Nanobody design against an archaeal NYN domain-containing protein

The site on this archaeal NYN domain-containing protein poses a problem of mixed chemistry. Its mostly helical surface presents aliphatic side chains, a proline and a tryptophan among charged residues, so a binder has to cover nonpolar surface while leaving the nearby charges either solvated or paired. All structures here are computed models, and every effect on binding is a prediction drawn from them, not a measurement.

Target sequence: MTGRAAVFIDNGYLSKVSPEGTKIDFEKFSDEACEGRERLRTYFYDCMPYQSDPPTEEERRRYAQYCKFRDIMEGLPRFQMRFGRLQKGIGETFEQKRVDILLAVDLVKLSWTGQIRYATVVTGDSDFVPAVDAAKDAGVIVTLYYSKKAAHNELLSAVDERREMDEEFFERIQRD

Starting nanobody: EVQLVESGGGLVQAGGSLRLSCVASGITNSVFFRAWYRQPPGNERDWVATILNDKTRYADSVKGRFTVSRDNAKNTLYLQMNSLEPEDTATYYCWDILRDIWGQGTLVTVSS

Co-folded model of the target and the binder:
Amino acid sequence: MTGRAAVFIDNGYLSKVSPEGTKIDFEKFSDEACEGRERLRTYFYDCMPYQSDPPTEEERRRYAQYCKFRDIMEGLPRFQMRFGRLQKGIGETFEQKRVDILLAVDLVKLSWTGQIRYATVVTGDSDFVPAVDAAKDAGVIVTLYYSKKAAHNELLSAVDERREMDEEFFERIQRD
Amino acid sequence: EVQLVESGGGLVQAGGSLRLSCVASGITNSVFFRAWYRQPPGNERDWVATILNDKTRYADSVKGRFTVSRDNAKNTLYLQMNSLEPEDTATYYCWDILRDIWGQGTLVTVSS
Repeated sequence: MTGRAAVFIDNGYLSKVSPEGTKIDFEKFSDEACEGRERLRTYFYDCMPYQSDPPTEEERRRYAQYCKFRDIMEGLPRFQMRFGRLQKGIGETFEQKRVDILLAVDLVKLSWTGQIRYATVVTGDSDFVPAVDAAKDAGVIVTLYYSKKAAHNELLSAVDERREMDEEFFERIQRD
Repeated sequence: EVQLVESGGGLVQAGGSLRLSCVASGITNSVFFRAWYRQPPGNERDWVATILNDKTRYADSVKGRFTVSRDNAKNTLYLQMNSLEPEDTATYYCWDILRDIWGQGTLVTVSS
């Protein structure tokens, strides 16, 4: 129970694996994810909703709704939002970029500067394995919160601890 | 006092190649965690590639054309850029992630 924990939430992953209609209480989530350790900070990685030029009415409504969510999240104690950028993809689509890089940078930097002893990472992408390995090399204990709906065996094997986010888990961390 | 100095930029025709270097001084730790970013004219700085020790990652726009490598003895990060396109025109920056230090950049101009 010595040393501080940080929580790293890839919201693209979390929103994909969450049951439809789930309204997550991110303070409850963060408290559970620290597993009794003092929380340094929760990092929340996302992208702002896409807006065309000029934006459609639907795009403006989604963006405004997201800004309200962002304001609420930025008001939570020891929460830090990190935003990636949209880049043009194949067929006029836009891909979320830099979210995984932002997470990897924060995880490795906090680990090697001695700010944390515990890291809880919420993702399913095996591209994080090198960052997990680097954090572990710094002596940080890495816990993965994952869903069986979307998890890679390489990532599951790379972390120190694993916690499945099943239906019961999502019920516990819902807003009242 | 840590410094990063990029070099190797210049003017090149489309289809050509350049090798950029980033020499660091005053760095002594065992984790090599650095990145290349670029800033096209009139645009924001974009991620190009990252190296964490021996593991490399690349932006989709440069995969297969750009290669990152390092020389520990010279404390140098390299970016080999092949099959250059006009869209690769930018100032290229080296970032030491742990120390949060950037070089001053080196300009690459790709003419059609």

Numbering runs sequentially along each chain and follows no antibody scheme. In the starting model, the binder's CDR1 places V31 against target W112 and F33 against target V105 and V108. From CDR2, L52 meets target V108, P130 and A134, while K55 and R57 lie against target P130 and D127, respectively. From CDR3, W95 and I97 meet target V105, and L98 reaches target K109 and W112. The binder's framework adds W47 against target R98 and I101, with salt bridges from E44 and D46 to target R85 and from D60 to target K97. All mutations are in the binder. Each step is built on and compared with the current lead, initially this starting design.

Step 1, I97Q, is predicted to weaken binding greatly. The CDR3 isoleucine rests against target V105, whereas the glutamine variant cannot be placed reliably on the target. An amide gives up hydrogen bonds to water when buried, and a valine side chain offers none in return, which may explain the loss. I97 stays.

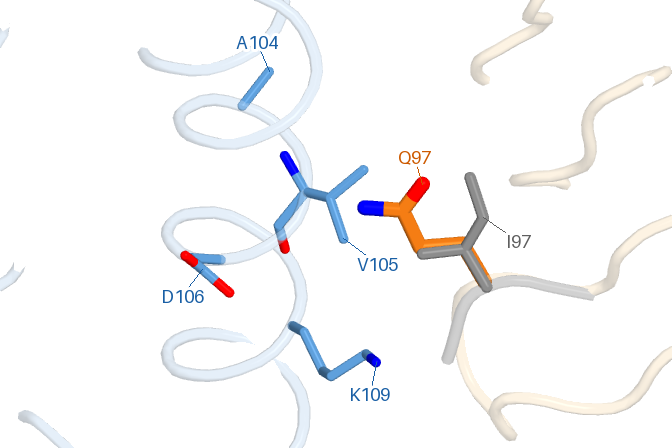
I97Q is laid onto the earlier pose near target A104, V105, D106 and K109, with the old side chain gray, the new one orange and target residues blue. These views use one predicted model apiece and draw its polar contacts as dashes; only those that persist from model to model count as bonds in the text.

In step 2, V31Y is predicted to impair binding. Valine at this CDR1 position touches target W112, and with tyrosine the binding geometry becomes uncertain. Aromatic rings can pair well with tryptophan, but this position may lack room for so large a side chain. The mutation is dropped.

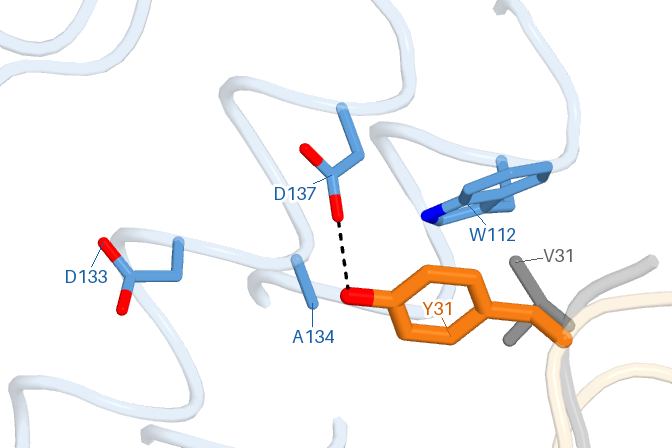
V31Y is shown with target W112, D133, A134 and D137.

Step 3 combines L52F+I97K+D100E, and the variant is predicted to bind much more weakly. In the current lead, binder L52 covers target V108, P130 and A134, binder I97 meets target V105, and binder D100 only grazes target K109. The variant has no dependable placement from which to read new contacts. A lysine charge beside target V105 is a plausible liability, though the three effects cannot be separated. None is kept.

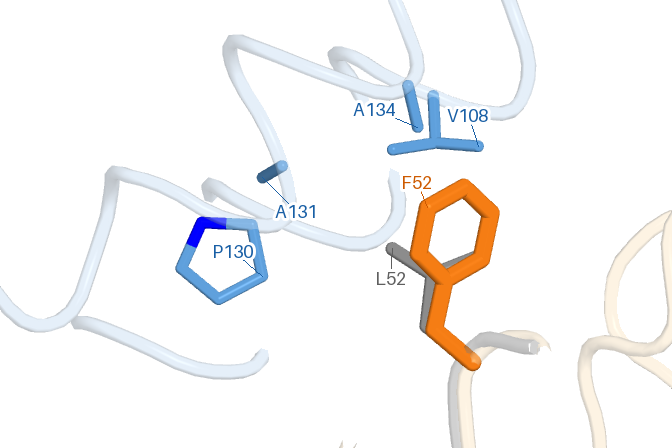
L52F is overlaid on the earlier pose beside target V108, P130, A131 and A134.

With R57V in step 4, binding is predicted to stay about the same. The CDR2 arginine lies against target D127, which the shorter valine hardly reaches. Elsewhere, binder F33 trades target V105 for W112, binder I97 gains target K109, and binder L52 loses target A134. These changes may offset one another, and they suggest that the arginine is dispensable in this background. The current lead retains R57.

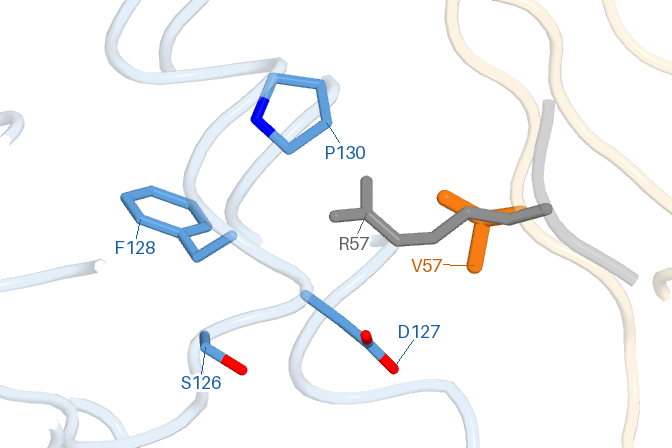
R57V appears with target S126, D127, F128 and P130.

Step 5 makes F33Y, which is predicted to weaken binding. The CDR1 phenylalanine sits on target V105 and V108, while the tyrosine variant yields no trustworthy arrangement. The only addition is a hydroxyl, which may crowd the interface or lack a hydrogen-bond partner among the valines. F33 remains.

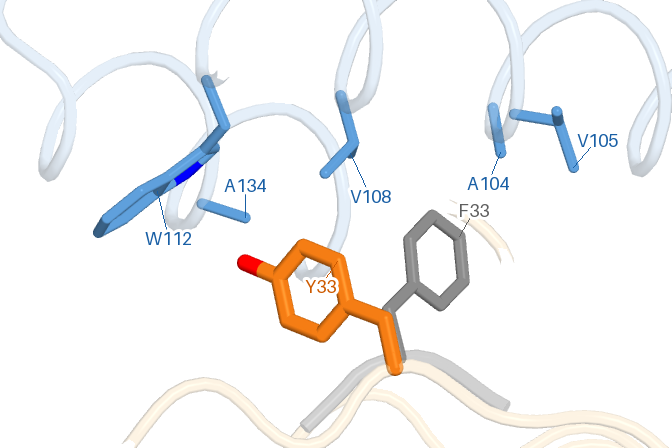
F33Y is laid onto the earlier pose among target A104, V105, V108, W112 and A134.

In step 6, F33L is predicted to impair binding severely. Leucine keeps the position nonpolar but removes the ring that spans target V105 and V108, and the resulting complex is too uncertain to interpret. Hydrophobicity alone therefore seems insufficient, and the reach and flat shape of phenylalanine probably matter. Leucine is not adopted.

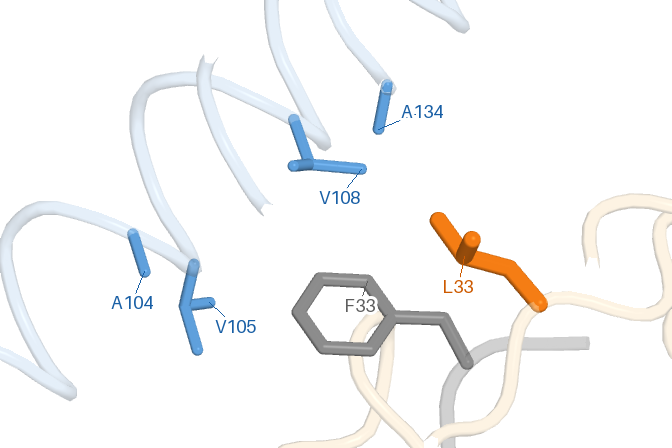
F33L is shown beside target A104, V105, V108 and A134.

Step 7, K55N+L98A, is predicted to strengthen binding. In CDR2, asparagine preserves the contact that lysine makes with target P130. In CDR3, alanine keeps leucine's contact with target W112 but no longer reaches target K109, which binder D100 now meets. Binder R57 gains target I101, while binder E44 loses its close packing with target R85 and binder L52 loses target V108. Removing a charge beside the proline may help, as may clearing space around target K109, but neither mutation is tested alone. Both enter the current lead.

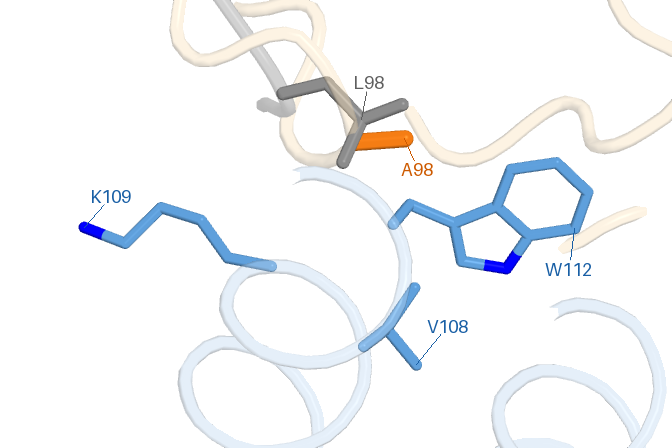
L98A is shown with target V108, K109 and W112.

The step 8 variant, V31F+N55D+I97V, is predicted to bind far more weakly. Binder V31, N55 and I97 contact target W112, P130 and V105, respectively, and the contacts of their replacements cannot be assigned with confidence. A ring at position 31 echoes V31Y, but the new negative charge or the shortened residue 97 could also contribute. The combination is set aside.

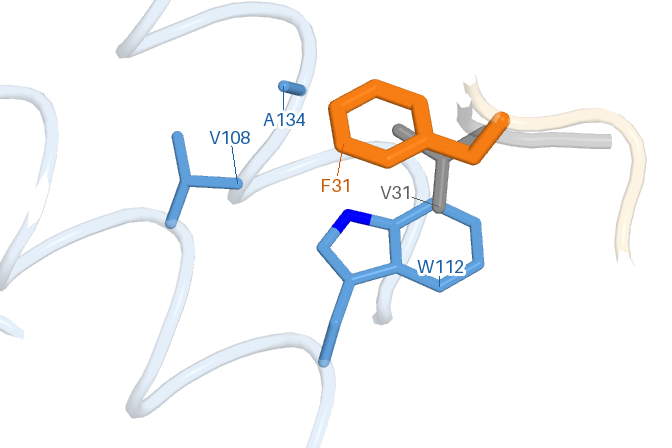
V31F appears beside target V108, W112 and A134.

Step 9 changes CDR3 with W95Y+I97V+A98I and is predicted to improve binding. Binder W95 contacts target V105, whereas Y95 only brushes target K109. Binder V97 keeps isoleucine's contact with target V105, and I98 reaches target V108 as well as the W112 that alanine touches. Wider nonpolar coverage from position 98 is a reasonable explanation, although the credit belongs to the set. All three are carried forward. Since I97V also occurs in step 8, the fate of a combination is a poor guide to any one member.

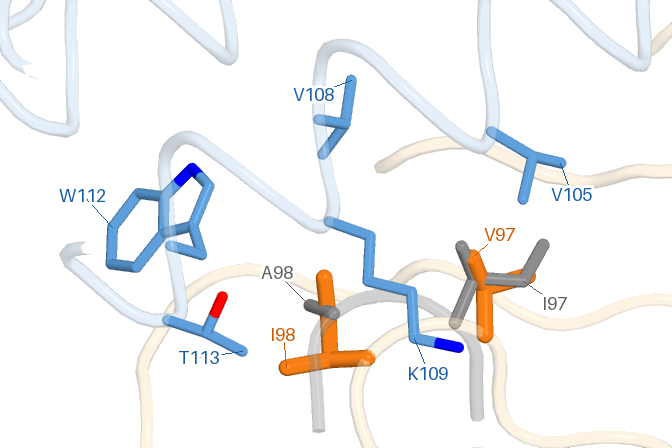
A98I and I97V are shown with target V105, V108, K109, W112 and T113.

In step 10, L52R is predicted to weaken binding sharply. The CDR2 leucine at this stage covers target P130, A131 and A134. The arginine variant adopts a different pose, in which R52 hydrogen-bonds to the backbone of target E74. The proline and alanine patch probably accommodates a long, charged side chain poorly, and a hydrogen bond elsewhere does not appear to compensate. L52 is retained.

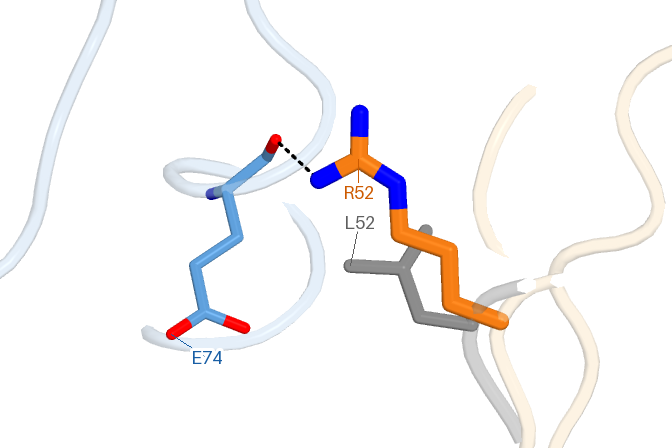
L52R is shown with target E74, with the old binder laid onto the new pose.

Step 11 pairs F33W+D100N and is predicted to impair binding heavily. In the current lead, binder F33 contacts target A104, V105 and V108, and binder D100 forms a salt bridge with target K109. The variant finds no convincing position on the target. Tryptophan may be too bulky, and neutral asparagine cannot preserve the ion pair, so either or both could be responsible. Neither is kept.

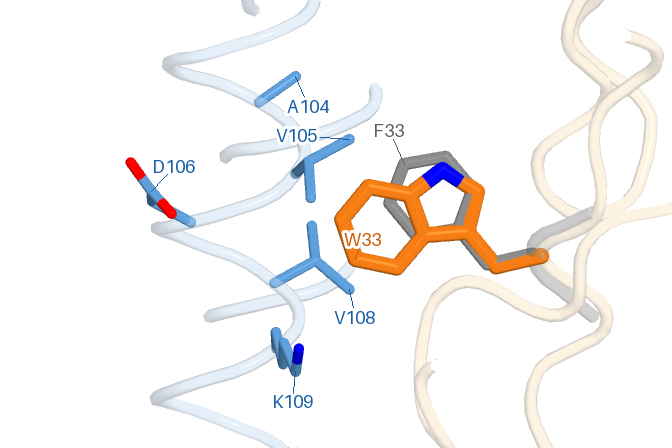
F33W is overlaid on the earlier pose near target A104, V105, D106, V108 and K109.

With V97Y in step 12, the nanobody is predicted to bind more tightly. Tyrosine lies against target V105 just as valine does, while binder D46 loses its salt bridge to target R85 and binder I98 loses contact with target W112. These contacts do not by themselves explain the gain. One possibility is that the ring offers target V105 a broad nonpolar face, which valine, glutamine and lysine lack. Y97 joins the current lead.

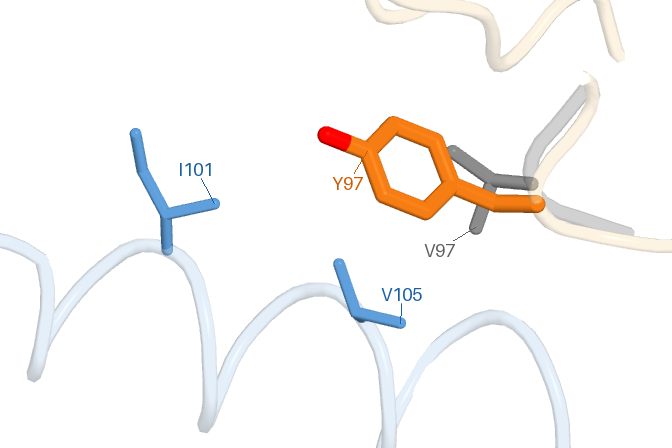
V97Y is shown beside target I101 and V105.

Step 13, T50M, is predicted to strengthen binding. The CDR2 threonine makes only marginal contact with target I101, and methionine has no consistent partner on the target, so direct contacts leave the result unexplained. An effect on the binder's own packing is conceivable but not demonstrated. M50 is carried forward.

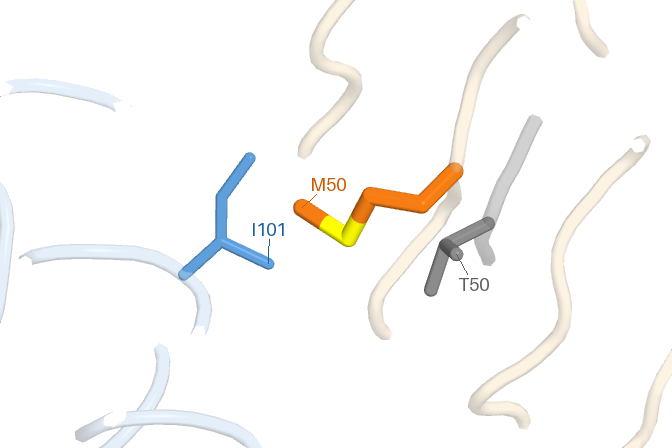
T50M is shown with target I101.

In step 14, N29Y is predicted to weaken binding greatly. The CDR1 asparagine just skims target W112, and tyrosine forms no lasting target contact. The pose shifts, separating binder F33 from target A104 and binder L52 from target P130, and breaking the hydrogen bond from binder R57 to the backbone of target D127. Added bulk at the edge thus appears to disturb contacts across the site. N29 stays.

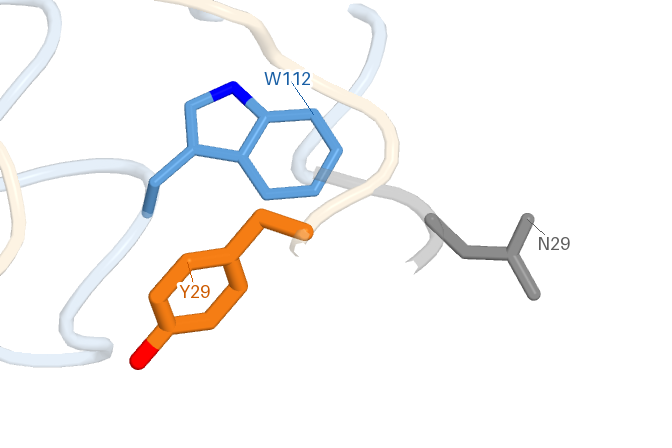
N29Y is shown with target W112.

Step 15, I98L, is predicted to impair binding. Isoleucine at this CDR3 position contacts target V108 and K109, whereas leucine meets target W112 instead, in a shifted pose. The two are isomers, so the difference probably lies in shape, with branching next to the backbone fitting this stretch of helix better. I98 is retained.

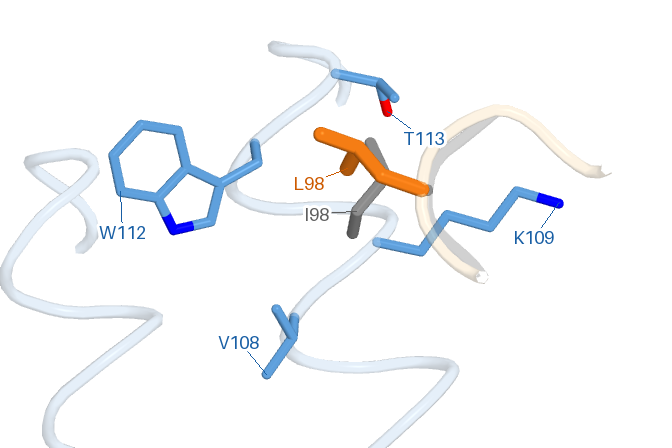
I98L appears with target V108, K109, W112 and T113.

The best design overall is the one from step 13, which differs from the start by T50M+K55N+W95Y+I97Y+L98I. It is predicted to bind much more tightly than the starting nanobody, and its interface is modelled with confidence.

Final nanobody: EVQLVESGGGLVQAGGSLRLSCVASGITNSVFFRAWYRQPPGNERDWVAMILNDNTRYADSVKGRFTVSRDNAKNTLYLQMNSLEPEDTATYYCYDYIRDIWGQGTLVTVSS

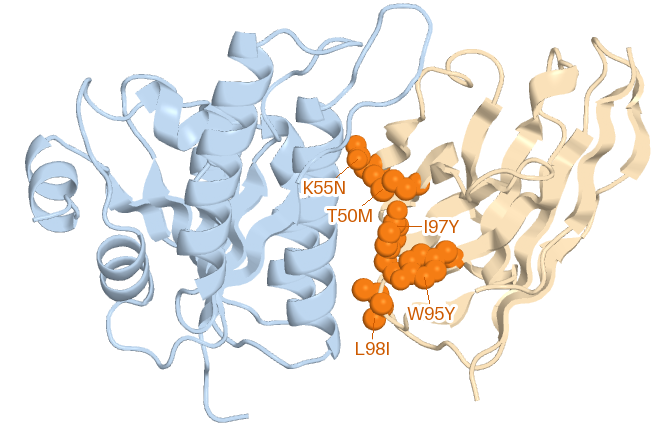
The whole final complex is shown with the target pale blue, the binder pale orange and the side chains that differ from the start as orange spheres.

The predictions favor a binder that covers target V105, V108 and their neighbors with closely fitted, largely nonpolar side chains. Binder position 33, over target A104, V105 and V108, favors phenylalanine over both tyrosine and leucine. Position 97 favors a substantial nonpolar face against target V105, with tyrosine preferred to valine and isoleucine to glutamine. Position 98 favors isoleucine over leucine against target V108 and K109. Around these, a compact valine at binder position 31 suits target V108 and W112, and leucine at 52 suits target V108, P130 and A131. Framework W47 covers target I101, though no substitute is tested.

Among the binder's polar residues, the favored design keeps D100 paired with target K109 and a neutral N55 beside target P130, although neither contribution is isolated. Binder R57 hydrogen-bonds to the backbone of target D127, but valine does about as well in the starting background. The predictions also support binder M50, for reasons the contacts do not reveal, and Y95 only as part of a combination. They argue against aromatic bulk at binder positions 29 and 31, replacing F33, arginine at 52, and a flexible polar side chain at 97.